Q: What is the starting design, and how does it sit on the Fe-S metabolism protein SufE from Chloroflexota?

Target sequence: MKSIEQTEQEIIEEFEQFPDIDSKYSHLFKLGNDLPEMNPSLKNEDTLVKGCQSKLWFQLSQDDGKLHLHVDSDSMVIKGIGALFVRLVEGRQAEEIGNLSLDFIDRLNVWKLASDRNNGLLAMIDHLHKQAEALSEEH

Starting binder: PTYEEQVEQARKDYIELTDEFLESAKKKKIISKKEGLKEALKLANEYEKKLKEVKSKMKKSNDLNELEGLGLKAADLIVELLYLYKQLQIAHAQ

A: All structures and outcomes here are computed, and none is measured. This 94-residue minibinder binds through helices 1 and 3. On helix 1, Leu17 and Phe21 rest against the target's Ile21, while Ser24 and Lys28 engage its Asp22. On helix 3, Glu68 hydrogen-bonds to the target backbone at Asn119 and Gly120, and Asp76 does so at Met76 and Val77.

Q: What does the first trial, Q6I/D13N, do?

A: Predicted binding is stronger. Binder position 6, previously without a steady contact, now grazes the target's Arg117. Asn13 keeps the aspartate's contact with target Lys112 and adds a hydrogen bond to its backbone, plausibly because an amide can donate one. Either edit could be responsible, and both enter the working design.

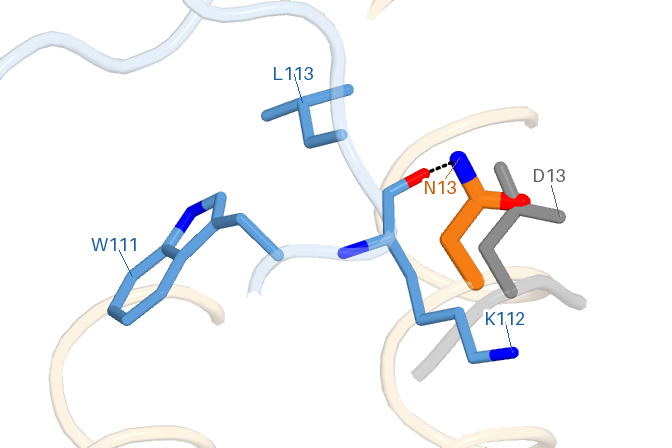
D13N beside the target's Trp111, Lys112 and Leu113, with the old side chain gray, the new one orange and target residues blue. The close-ups each come from a single predicted structure, whose polar contacts are dashed; the text counts only contacts that most of the models share.

Q: What about E68D/D76S?

A: Predicted binding is much weaker, and the model cannot place the binder reliably. Both helix 3 side chains get shorter. Glu68 may need its length to reach the target backbone at Asn119 and Gly120, though changing Asp76, here against target Phe29, could matter too.

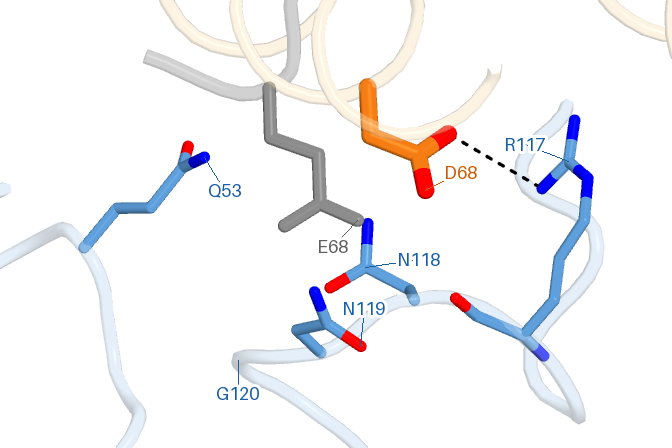
E68D with the target's Gln53 and Arg117 through Gly120.

Q: And K28I?

A: It gives much stronger predicted binding and joins the working design. The helix 1 lysine's salt bridge to target Asp22 disappears, and isoleucine makes no lasting contact. Elsewhere, binder Tyr14 meets target Leu113, and Glu68 and Leu72 gain contacts. The binder may seat better overall, but the local contacts do not explain the gain.

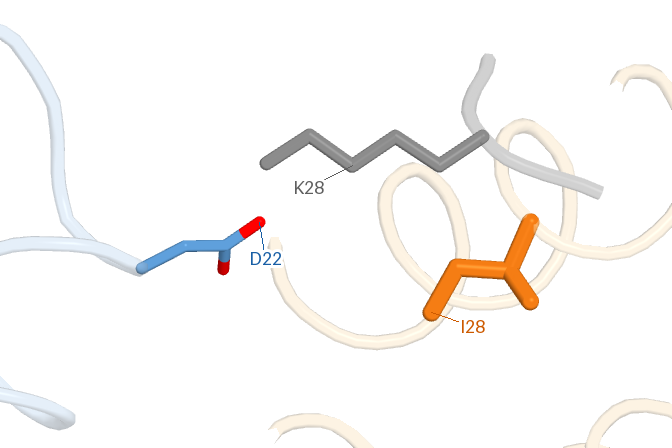
K28I with the target's Asp22.

Q: How does E68Y/D76F fare?

A: Binding is predicted to be far weaker, with no dependable pose. In the working design, both binder carboxylates accept hydrogen bonds from the target backbone, and Asp76 also bonds to target Ser75. Bulky rings probably cannot reproduce that arrangement.

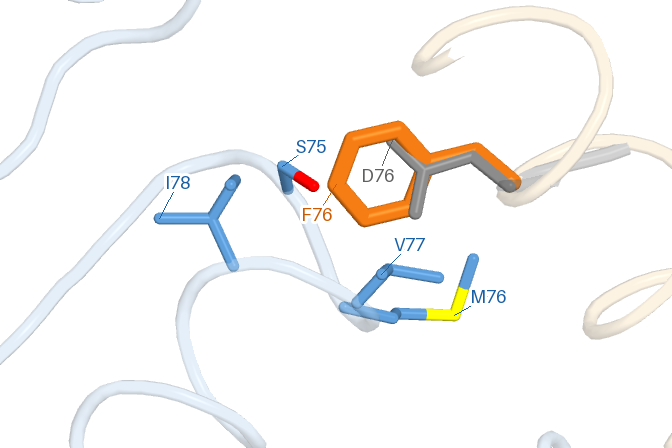
D76F, laid onto the earlier design's pose, with the target's Ser75, Met76, Val77 and Ile78.

Q: What happens with G69H/L82Y?

A: The prediction is much weaker binding. On helix 3, His69 leans on the target's Gln53, which glycine only brushed. Tyr82 gives up leucine's contact with target Asp22 and just skims Ser26. That loss may be the cost, but the edits are not separated.

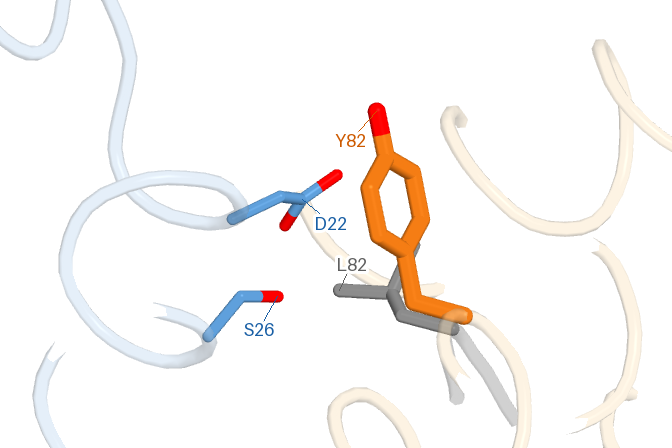
L82Y with the target's Asp22 and Ser26.

Q: And F21L?

A: Predicted binding is about the same, so phenylalanine stays. Its ring touches the target's Ile21 and Tyr25, whereas leucine keeps only Tyr25. A smaller hydrophobic side chain seems sufficient here.

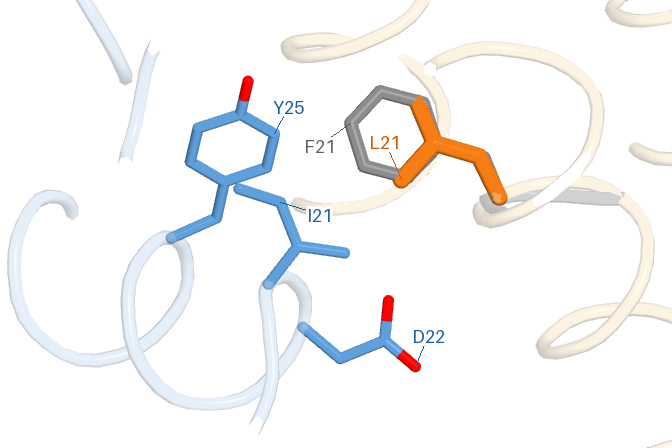
F21L with the target's Ile21, Asp22 and Tyr25.

Q: What does L17G do?

A: It weakens predicted binding. The leucine lies against the target's Ile21 and Lys112, while glycine scarcely reaches Lys112, and binder Glu20 also loses Ile21. Glycine removes nonpolar surface and may loosen helix 1.

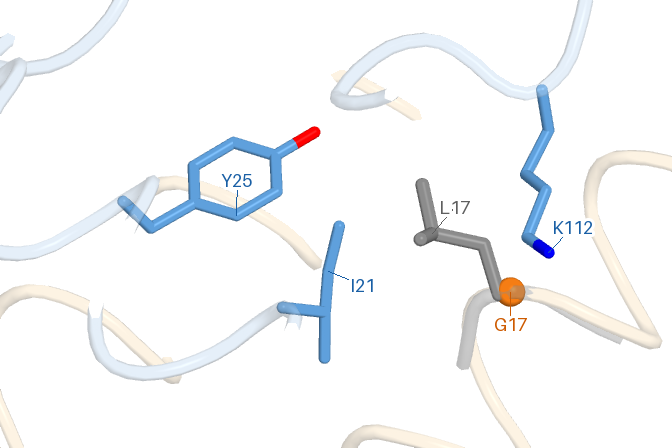
L17G with the target's Ile21, Tyr25 and Lys112.

Q: What comes of E16W/N65H?

A: Modelled binding becomes far weaker. Trp16 presses on the target's Lys112, which glutamate only grazed, and His65 trades asparagine's hydrogen bond to target Asn119 for bonds to Gln53. Meanwhile, binder Ile6, Ala10 and Asn13 lose interactions with the target loop from Lys112 to Arg117. The new contacts may come at the expense of helix 1's fit.

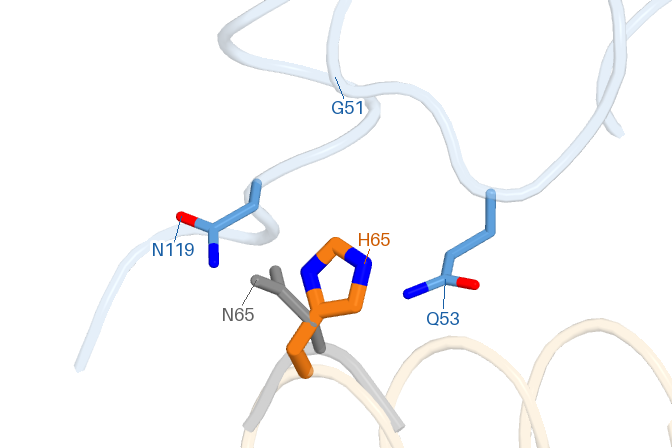
N65H with the target's Gly51, Gln53 and Asn119.

Q: How about P1G/S24D?

A: Predicted binding is much weaker. Binder Ser24 hydrogen-bonds to the target's Asp22, and aspartate puts a like charge there instead. Repulsion is the likely cause, although the binder's first residue also loses a faint contact with target Arg117.

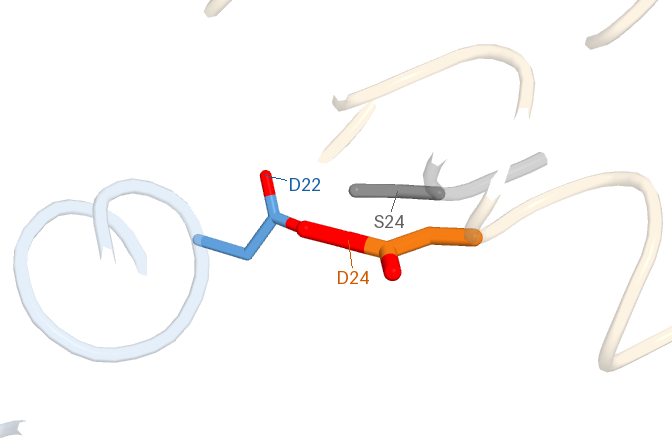
S24D with the target's Asp22.

Q: And I6K/E20K?

A: This pair makes predicted binding far weaker. Binder Glu20 forms a salt bridge with the target's Lys112, which Lys20 probably repels. Lys6 also leaves target Arg117, where isoleucine rests, and only brushes Ala114 and Ser115. Both edits may contribute.

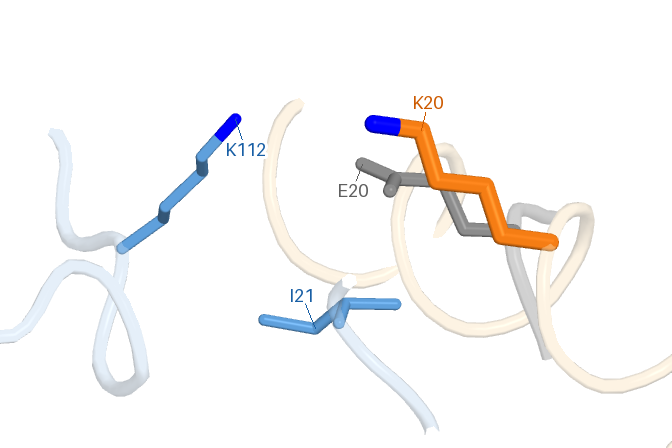
E20K with the target's Ile21 and Lys112.

Q: What does E80D change?

A: Expected binding is weaker. Glu80 on helix 3 lies against the target's Met76, while aspartate holds no steady contact, and binder Val79 loses Met76 too. The charge is unchanged, so reach appears to matter.

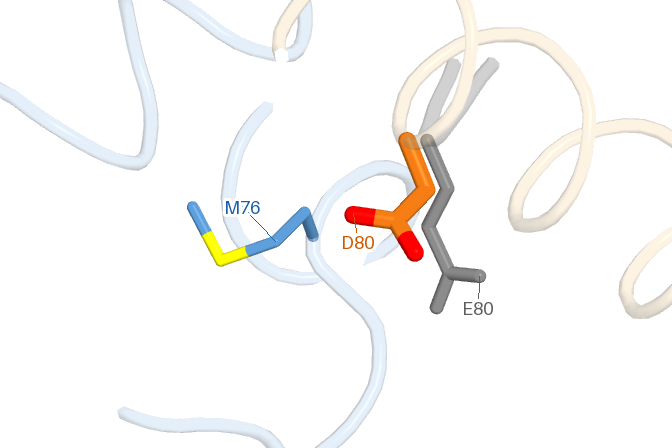
E80D with the target's Met76.

Q: What about E68Q/D76E?

A: Binding is predicted to be weaker. Binder Gln68 bonds to the target backbone at Arg117 and Asn119, giving up Gly120. Glu76 keeps the bonds to target Ser75 and Val77 but loses the one to Met76. These sites seem sensitive even to small changes in charge or length.

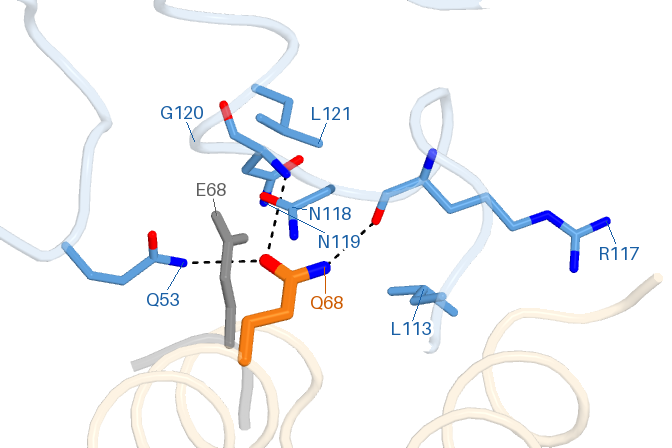
E68Q with the target's Gln53, Leu113 and Arg117 through Leu121.

Q: And I78F?

A: Predicted binding is stronger, and the working design takes the edit. The isoleucine on binder helix 3 hardly reaches the target's Asp22, whereas phenylalanine lies against its Ile21, Asp22 and Tyr25. The ring probably fills spare room along that target helix, outweighing binder Leu17's lost contact with Ile21.

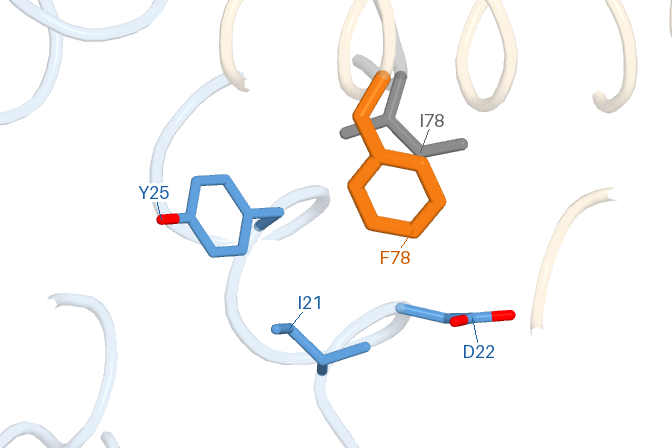
I78F with the target's Ile21, Asp22 and Tyr25.

Q: How does E68N/A75I turn out?

A: Much weaker binding is predicted. The shorter Asn68 loses glutamate's hydrogen bonds to the target backbone. Ile75 adds target Val77 and Trp111 to alanine's contact with Tyr25, but binder Asn13 and Leu17 lose interactions with target Lys112. Lost bonds, crowding or both could be responsible.

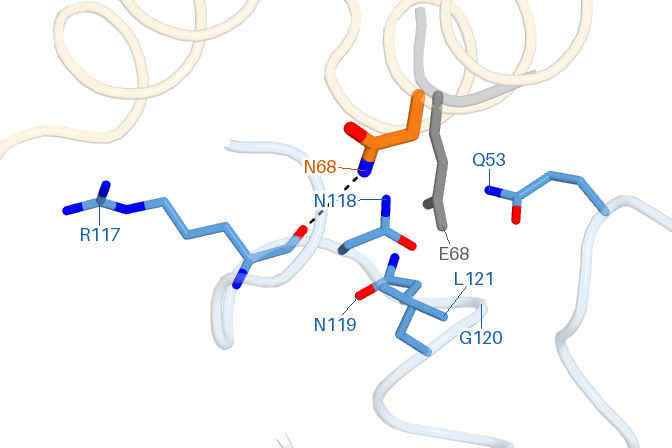
E68N with the target's Gln53 and Arg117 through Leu121.

Q: What does G69R do?

A: It leaves predicted binding essentially unchanged and is not kept. Arginine makes fuller contact with the target's Gln53 than glycine does, but binder Asn65 loses its backbone hydrogen bond to that residue. The effects may cancel.

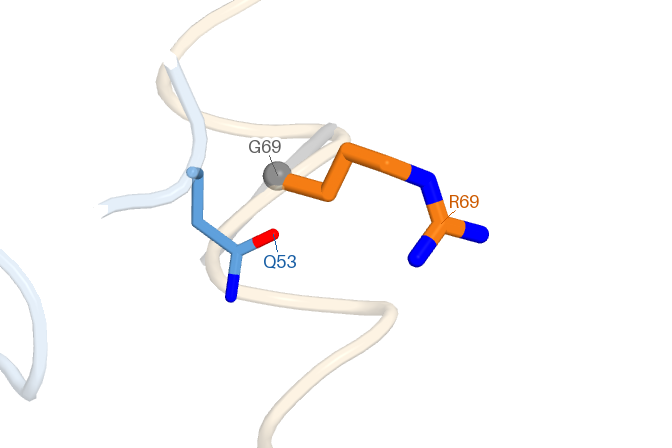
G69R with the target's Gln53.

Q: And S24K/L72Y?

A: The result is weaker predicted binding. Lys24 replaces serine's hydrogen bond to target Asp22 with a salt bridge. Tyr72 gives up leucine's contact with target Val77, reaches Trp111 and bonds to Asn118. Binder Asn13, however, loses target Lys112 entirely, so the larger side chains may displace helix 1.

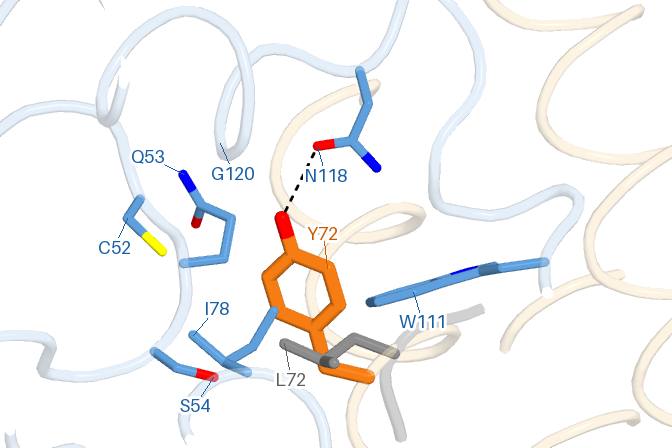
L72Y with the target's Gln53, Ile78, Trp111 and Asn118.

Q: What about G69Y?

A: Predicted binding holds about level, so glycine stays. Like arginine, tyrosine rests against target Gln53 while binder Asn65 loses its bond there. This tolerance of bulk hints that L82Y was the costly half of G69H/L82Y, though histidine is never tried alone.

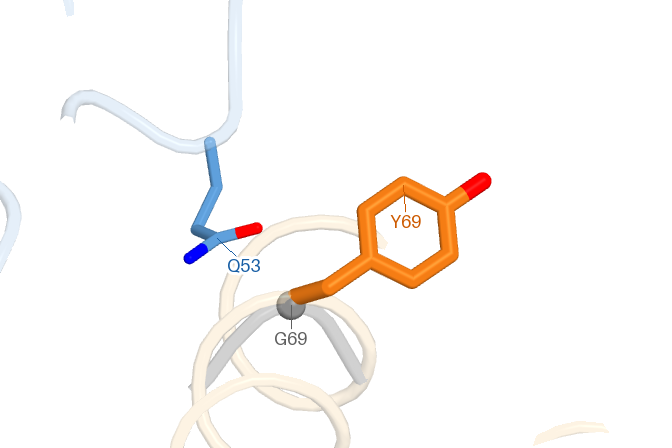
G69Y with the target's Gln53.

Q: Which design is best overall?

A: The one carrying Q6I/D13N/K28I/I78F. Its predicted binding is much stronger than the starting design's, and its interface is modelled with confidence.

Final binder: PTYEEIVEQARKNYIELTDEFLESAKKIKIISKKEGLKEALKLANEYEKKLKEVKSKMKKSNDLNELEGLGLKAADLFVELLYLYKQLQIAHAQ

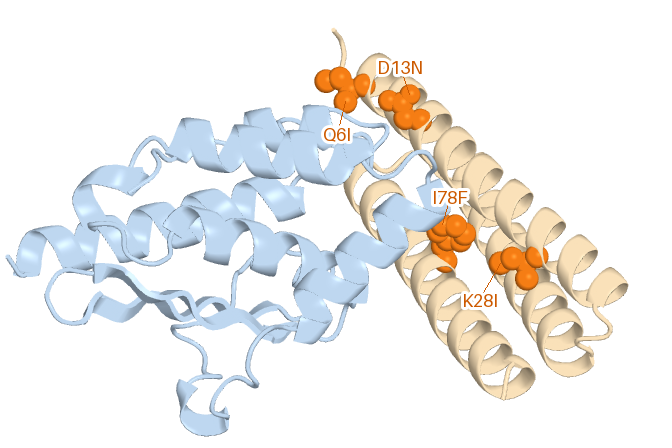
The final complex, with the target pale blue, the binder pale orange and side chains that differ from the start as orange spheres.

Q: What does this target want from a binder?

A: The predictions favor hydrophobic cover for the target's Ile21 and Tyr25, with phenylalanine at binder position 78 and phenylalanine or leucine at 21. They also favor Leu17 near target Lys112, and Glu80 over a shorter aspartate. Isoleucine beats lysine at binder position 28, despite the lost salt bridge.

The polar anchors appear to be binder Glu68 and Asp76, both bonded to the target backbone. Every trial changing either weakens predicted binding, though neither is changed alone. Paired edits also point to keeping the binder's Ile6, Asn13, Glu20, Ser24, Asn65 and Leu82.

The predictions disfavor like charges facing the target's Asp22 or Lys112, and glycine at binder position 17. Bulk at position 69 brings no gain, while extra bulk at 16, 72 or 75 is suspect, since each of those variants loosens helix 1's hold on the target's Lys112 loop.